User: The target is a core-binding (CB) domain-containing protein from bacterium ADurb.Bin236, and the binder is a 65-residue minibinder.

Target sequence: MATKKAKEITFEKAIPAFLKYLTDEGKNERTVAVYGRCLENVATHFGADKPLGKLTPATIGTFFKSDALLKKPNGKAKSEITVTQNKRVFRMMLVWAQEKGYLAEVPLPKSEMKKGRAQEGTDADAGNAADAPQGN

Starting binder: QSSRERYRRARRFLREAAREFPEYRDMLEIAMRIIKDPEELIEEVENLLDDLDDPYLIRLYRRYM

Folding the sequences together gives this model.
Amino acid sequence: MATKKAKEITFEKAIPAFLKYLTDEGKNERTVAVYGRCLENVATHFGADKPLGKLTPATIGTFFKSDALLKKPNGKAKSEITVTQNKRVFRMMLVWAQEKGYLAEVPLPKSEMKKGRAQEGTDADAGNAADAPQGN
Amino acid sequence: QSSRERYRRARRFLREAAREFPEYRDMLEIAMRIIKDPEELIEEVENLLDDLDDPYLIRLYRRYM
Repeated sequence: MATKKAKEITFEKAIPAFLKYLTDEGKNERTVAVYGRCLENVATHFGADKPLGKLTPATIGTFFKSDALLKKPNGKAKSEITVTQNKRVFRMMLVWAQEKGYLAEVPLPKSEMKKGRAQEGTDADAGNAADAPQGN
Repeated sequence: QSSRERYRRARRFLREAAREFPEYRDMLEIAMRIIKDPEELIEEVENLLDDLDDPYLIRLYRRYM
């Protein structure tokens, strides 16, 4: 009888693996680089050695309220657009980690789950995963 | 030029930038979706350009604005 267990992976190992996954799926290289910078900031907050399996809705909720997500290094607030995108990129890595067996479930806070039914679940997220090739 | 004219130009910029810069497409589309107030859109777009600090994107913005 086989028993499946979540594989352990840290931020410092997961980030390059996730970015390679995106590149192998045909994601634009510049897009992948932008996502990488976003995820390095996330890793700075949690610690590069932090196992993804140790993330909880509470620790992610704290991050979402933190200066690490909300402010630039100069102390000024990041644009709302930047914050929203950074949250989405982090979610994408967590979903990938679950699909790869590194997480049993995606540990997002309930406030970041689909509130008000499906409104965000049907936006252009599919377009992000299926980006058009970089044009002329 | 009026706020409405600048708003329309900012939205045209966002659509064109999303086509030309796949790396920022997600953020540019978010901007168009979440910000409905004309003066707020221009301010947040300029904040986003400052966050990204990409001279090619800024150059495109200047052509539209």

Where do they meet?

Expert: The site spans two helical stretches of the target, around Arg30 to Tyr35 and Glu80 to Gln85, plus nearby loops. The binder's second and third helices surround target Ile81, while the loop before its second helix lies against target Arg30 and Thr31. All structures and effects here come from computational prediction, not measurement. Each variant is compared with the baseline, meaning the best design so far.

User: Will changing the binder's arginine 25 to tyrosine and aspartate 26 to asparagine let it engage the target more strongly?

Expert: No, it is predicted to bind less strongly, so the baseline stays. In the second helix, binder Asp26 hydrogen-bonds to target Tyr35 and Gln85, while binder Arg25 has no stable partner. The variant cannot be placed reliably on the target. Asparagine may accept those bonds less well, but either change could be responsible.

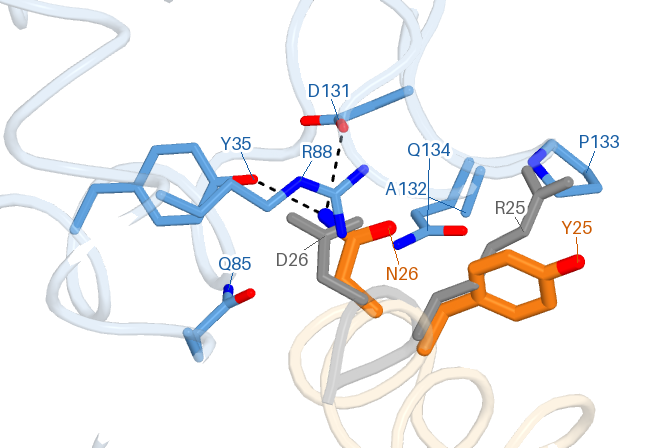
Arginine 25 to tyrosine and aspartate 26 to asparagine near target Tyr35 and Gln85, with old side chains gray, new ones orange and target residues blue. Dashes in these pictures mark polar contacts in a single prediction; only those that persist from model to model count as bonds in the text.

User: Is it correct to say that the glutamate 40 to lysine variant outperforms the baseline?

Expert: Correct, it is predicted to bind better and becomes the baseline. Binder Glu40, in the third helix, has no lasting contact, whereas lysine forms a salt bridge with target Glu80. Binder Ile34 also gains packing against target Thr84, and binder Glu44 against target Glu80. Offering that acid an opposite charge probably explains the benefit.

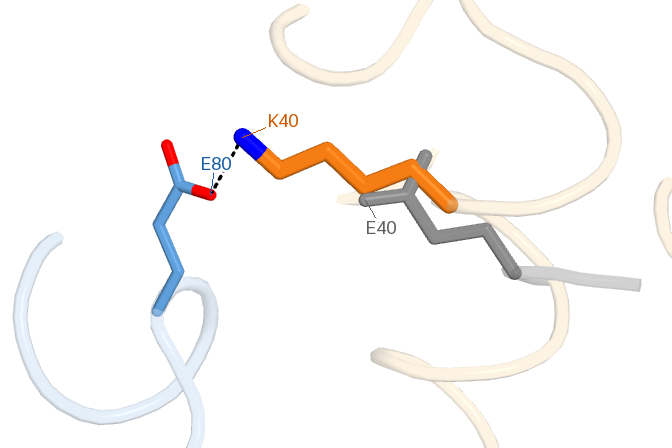
Glutamate 40 to lysine beside target Glu80.

User: Label the variant with alanine 10 to valine and asparagine 47 to glutamine as gain, loss or neutral.

Expert: A predicted gain, and both changes carry forward. In the third helix, binder Asn47 only rests against target Ser79. Glutamine, one carbon longer, also packs against target Lys78 and hydrogen-bonds to the backbone of target Ala77 and Lys78. Binder Asp51 gains contact with that lysine too. The extra reach is a plausible cause, since binder position 10 stays off the interface, though the changes are not separated.

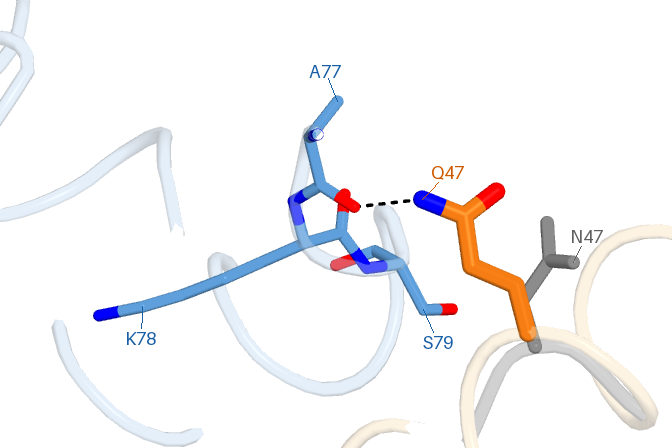
Asparagine 47 to glutamine beside target Ala77, Lys78 and Ser79.

User: Is arginine 4 to glutamate worth pursuing?

Expert: Not for binding, which is predicted to be about unchanged, so the baseline stands. Neither side chain at this first-helix position engages the target, which probably explains why reversing the charge matters little.

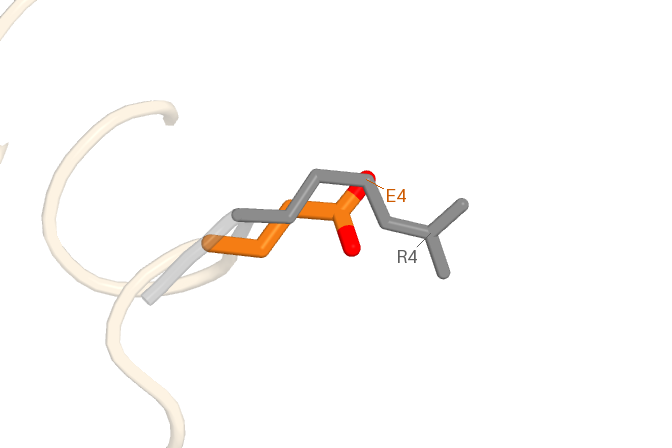
Arginine 4 to glutamate, with no target residue close enough to draw.

User: Does aspartate 51 to phenylalanine compromise binding?

Expert: Yes, severely in the prediction, and it is dropped. From the third helix, binder Asp51 forms a salt bridge with target Lys72 and hydrogen-bonds to target Thr82 and the Ser79 backbone. A bulky, nonpolar ring can supply none of these bonds, which may be why no dependable bound arrangement emerges.

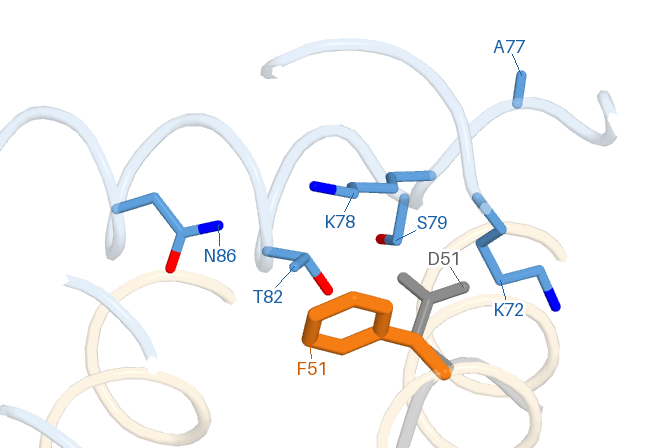
Aspartate 51 to phenylalanine, overlaid on the baseline pose near target Lys72, Ser79 and Thr82.

User: Do alanine 31 to valine and glutamate 44 to alanine together raise affinity?

Expert: No, predicted affinity falls sharply, and neither is kept. Binder Glu44, in the third helix, hydrogen-bonds to target Ser79 and the Glu80 backbone, and alanine loses that hold. Binder position 31 still touches target Ile81, but binder Ile30 and Ile35 lose packing. The missing bonds, crowding by valine, or both could be the cause.

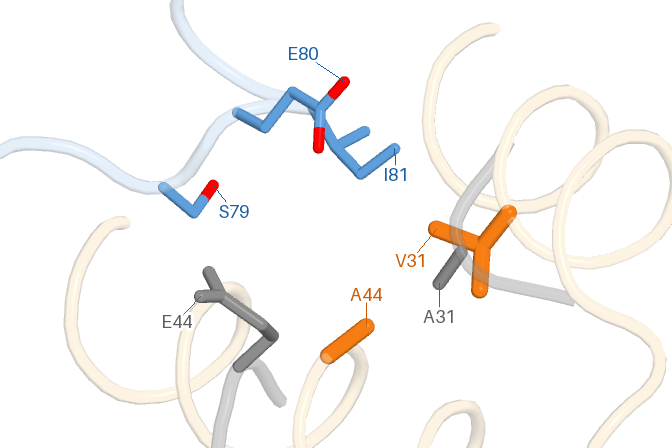
Alanine 31 to valine and glutamate 44 to alanine near target Ser79, Glu80 and Ile81.

User: Will glutamate 44 to arginine with valine 45 to alanine make the binder engage more strongly?

Expert: No, it is expected to bind far less strongly, so the baseline holds. The variant finds no convincing placement. Arginine might seem suited to nearby target Glu80, but it cannot accept hydrogen bonds as glutamate does. Binder Val45 only grazes target Ile81, though this pair cannot show what trimming it costs.

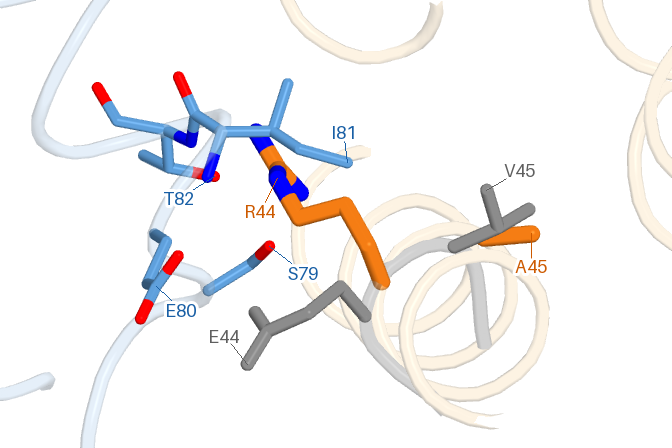
Glutamate 44 to arginine and valine 45 to alanine, overlaid on the baseline pose near target Ser79 to Thr82.

User: Is it correct that glutamine 47 to valine with leucine 48 to isoleucine outperforms the baseline?

Expert: No, it is predicted to underperform by a wide margin and is set aside. Valine still touches target Ser79 but loses glutamine's bonds to the target backbone. Binder Ile48 packs against target Ile81, as leucine does. Farther away, hydrogen bonds disappear between binder Pro22 and target Thr31, and between binder Asp26 and target Tyr35. Both new side chains branch close to the backbone, which may unsettle the third helix.

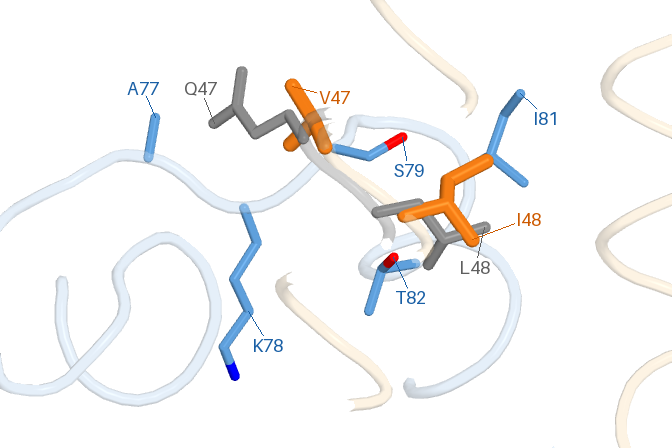
Glutamine 47 to valine and leucine 48 to isoleucine near target Ala77, Lys78, Ser79 and Ile81.

User: Is proline 22 to asparagine a gain, a loss or neutral?

Expert: A predicted loss, so proline stays. Both residues touch target Asn28 and bond through their backbone to target Thr31, but asparagine gives up the packing against target Arg30. Binder Asp51 also loses contact with target Lys78. Proline's rigid ring may help shape this binder loop.

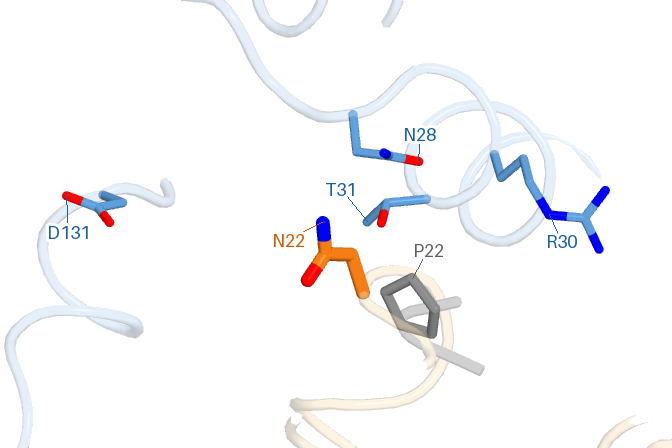
Proline 22 to asparagine near target Asn28, Arg30 and Thr31.

User: Is the variant with arginine 25 to alanine and aspartate 50 to tryptophan worth pursuing?

Expert: No, its modelled binding is far worse, and it is discarded. Binder Asp50 forms a salt bridge with target Lys72, while binder Arg25 merely brushes target Asp131. Neither replacement holds a contact, and binder Asp51 loses its bond to target Thr82. Losing the charge pair seems the likelier cause, although neither change is tested alone.

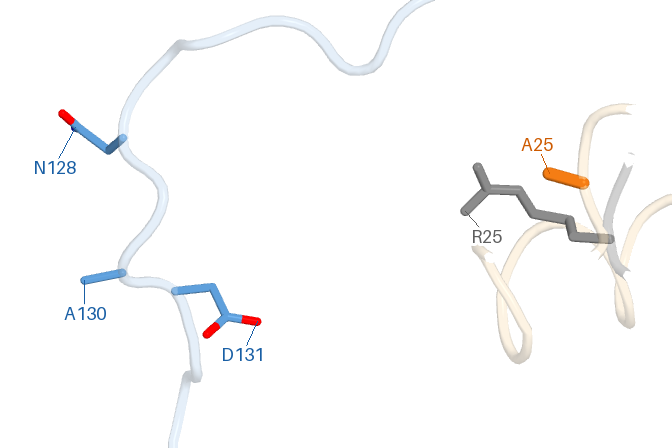
Arginine 25 to alanine near target Asn128, Ala130 and Asp131.

User: Does glutamate 44 to arginine alone compromise binding?

Expert: Yes, predicted binding is far worse, so glutamate remains. Again there is no reliable placement, and this time binder Val45 is intact, so arginine alone is enough to do the damage. Glutamate's bonds to target Ser79 and the Glu80 backbone apparently outweigh the cost of sitting near a like charge.

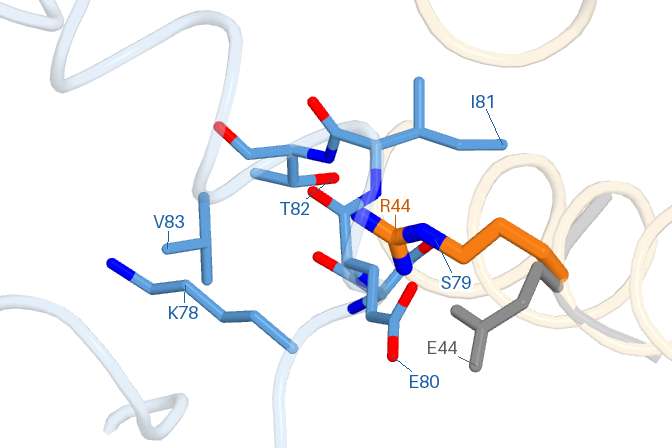
Glutamate 44 to arginine, overlaid on the baseline pose near target Ser79, Glu80 and Ile81.

User: Is aspartate 51 to tryptophan a gain-of-affinity change?

Expert: No, it greatly reduces computed affinity and is not kept. As with phenylalanine, the binder's position becomes uncertain. Both results suggest that the polar niche formed by target Lys72, Ser79 and Thr82 suits a small acid, though they cannot distinguish lost bonds from excess bulk.

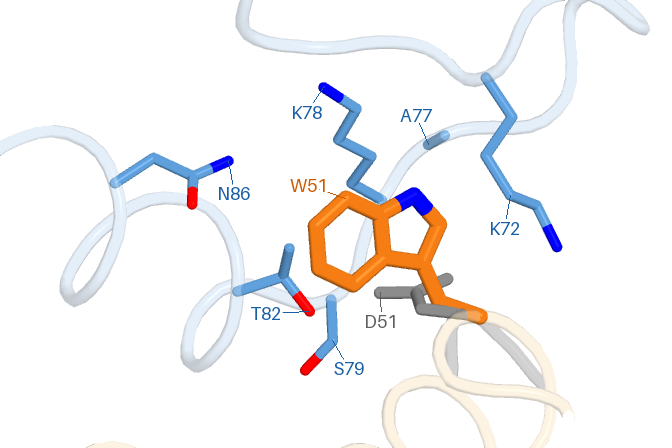
Aspartate 51 to tryptophan, overlaid on the baseline pose near target Lys72, Ser79 and Thr82.

User: Will glutamate 23 to aspartate let the binder engage more strongly?

Expert: No, far less strongly according to the prediction, so the baseline stays. This loop residue keeps its salt bridge with target Arg30 and gains a backbone bond to target Thr31, but no longer touches target Val34. Binder Pro22 loses contact with target Asn28, and binder Asp51 with target Lys78. The shorter side chain may tug the loop out of place, but the contacts do not fully explain so large a drop.

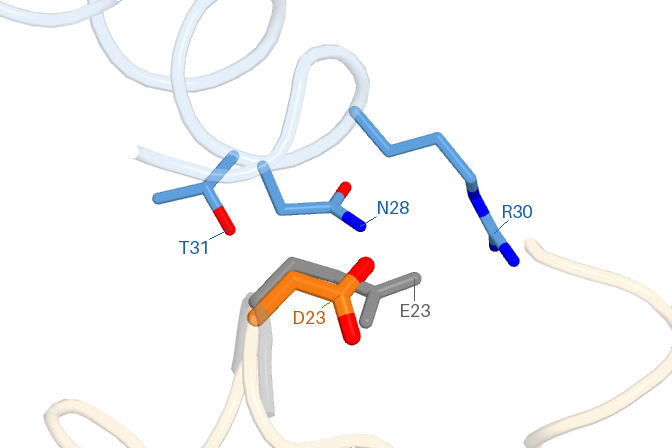
Glutamate 23 to aspartate near target Asn28, Arg30 and Thr31, with the old binder overlaid on the new pose.

User: Is it correct that lysine 40 to histidine with leucine 48 to isoleucine outperforms the baseline?

Expert: No, it is predicted to underperform, and both are dropped. Histidine, shorter and mostly uncharged, loses the salt bridge with target Glu80. Binder Ile48 still meets target Ile81, but the binder shifts and loses hydrogen bonds to target Thr31 and Tyr35. The earlier Ile48 variant loses those same bonds, hinting that isoleucine shares the blame.

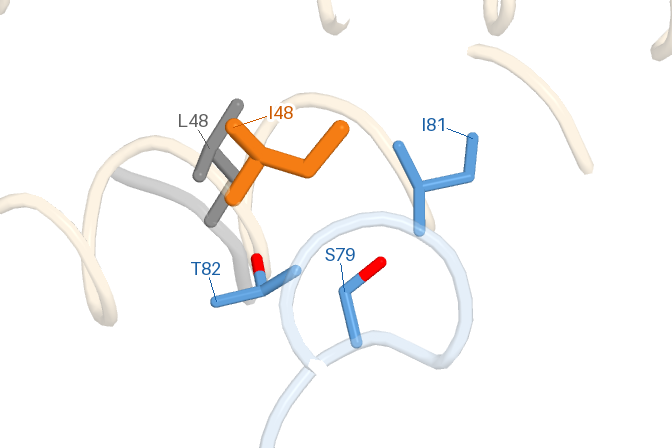
Leucine 48 to isoleucine near target Ser79, Ile81 and Thr82.

User: Label arginine 33 to glutamate as gain, loss or neutral.

Expert: A predicted gain, and it becomes the baseline. In the second helix, binder Arg33 has no stable partner, whereas glutamate forms a salt bridge with target Arg88. Binder Asp26 gives up its own bridge to that arginine, while binder Ile30 now packs against it. Replacing a like charge with an opposite one probably helps the arginine settle against the helix.

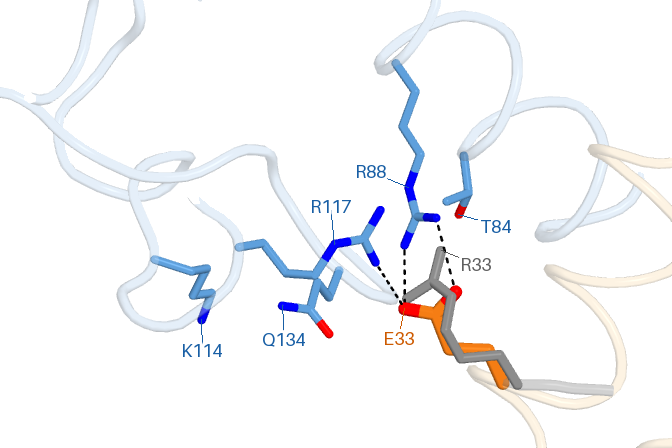
Arginine 33 to glutamate near target Thr84 and Arg88.

User: Is glutamate 33 to arginine with glutamine 47 to asparagine worth pursuing?

Expert: No, it is expected to bind worse, so the baseline stands. Restoring these starting residues removes position 33's bridge to target Arg88, along with position 47's contacts with target Ala77 and Lys78. The binder shifts and its Asp26 pairs with target Arg88 again, apparently without making up the difference.

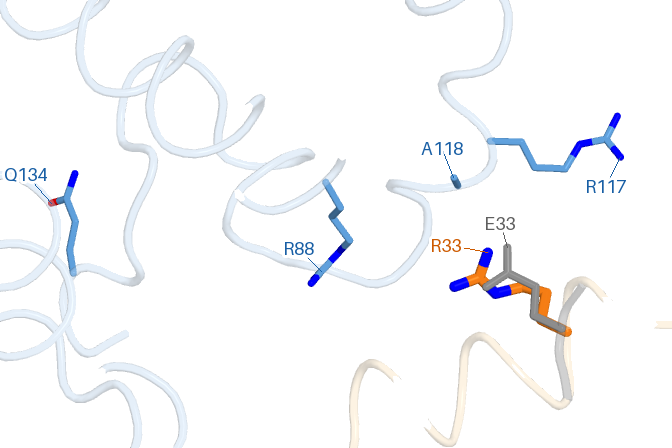
Glutamate 33 to arginine near target Arg88 and Arg117.

User: Do methionine 27 to asparagine and glutamate 29 to asparagine compromise binding?

Expert: No, they are a predicted improvement, and both second-helix changes carry forward. Binder Met27 touches target Ile81 and Gln85, while asparagine keeps only the latter. Binder position 29 has no lasting contact either way, and binder Glu23 loses its packing against target Val34. The contacts do not explain the improvement, and neither change can be credited alone.

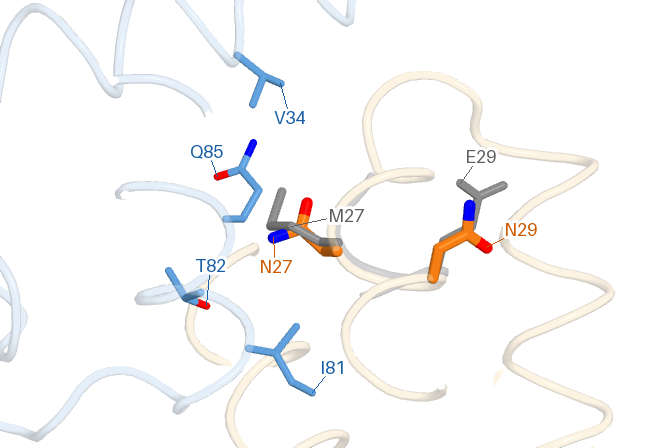
Methionine 27 to asparagine and glutamate 29 to asparagine near target Val34, Ile81 and Gln85.

User: Do arginine 4 to glutamate and methionine 32 to leucine give a gain in affinity?

Expert: No, predicted affinity is about unchanged, and the baseline stays. Neither position, in the first and second helices respectively, engages the target before or after. Binder Glu23 regains contact with target Val34, with no evident benefit.

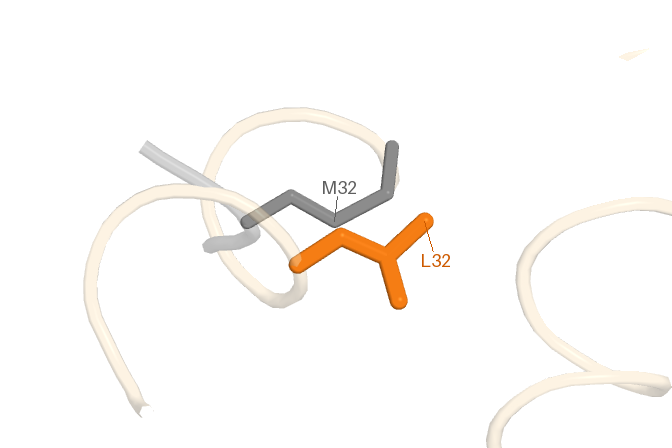
Methionine 32 to leucine, with no target residue close enough to draw.

User: Which design is best overall?

Expert: The best combines alanine 10 to valine, methionine 27 to asparagine, glutamate 29 to asparagine, arginine 33 to glutamate, glutamate 40 to lysine and asparagine 47 to glutamine. It is predicted to bind far better than the start, with a confidently modelled interface.

Final binder: QSSRERYRRVRRFLREAAREFPEYRDNLNIAMEIIKDPEKLIEEVEQLLDDLDDPYLIRLYRRYM

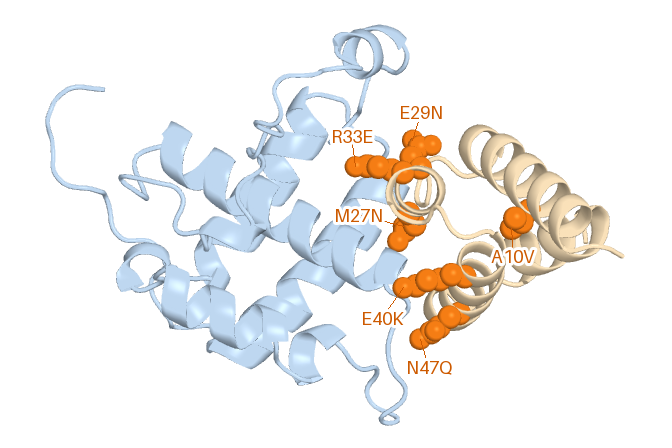
The whole final complex, with the target pale blue, the binder pale orange and side chains that differ from the start as orange spheres.

User: What does this target want from a binder?

Expert: The predictions favor a nonpolar patch ringed by well-placed polar groups. Binder Ile30, Ala31, Ile35 and Leu48 surround target Ile81. Around them, charges are matched: binder Glu23 with target Arg30, binder Glu33 with target Arg88, binder Lys40 with target Glu80, and binder Asp50 and Asp51 with target Lys72, with Asp50 also reaching target Lys76.

They also favor hydrogen bonds along the target's Ala77 to Thr82 stretch, supplied by acids at binder positions 44 and 51 and a glutamine at 47. Across the site, binder Pro22 holds its backbone against target Thr31, and binder Asp26 bonds to target Tyr35. Asparagines at binder positions 27 and 29 are favored as a pair, for unclear reasons.

The clearest things to avoid in the binder are large aromatics at 51, arginine at 44, a shorter acid at 23 and asparagine at 22. Isoleucine at 48 and tryptophan at 50 are suspect, though seen only alongside other changes. Overall, the predictions favor giving unpaired positions at the rim a charge opposite to their target neighbor, while preserving the side chains that already hydrogen-bond to the target.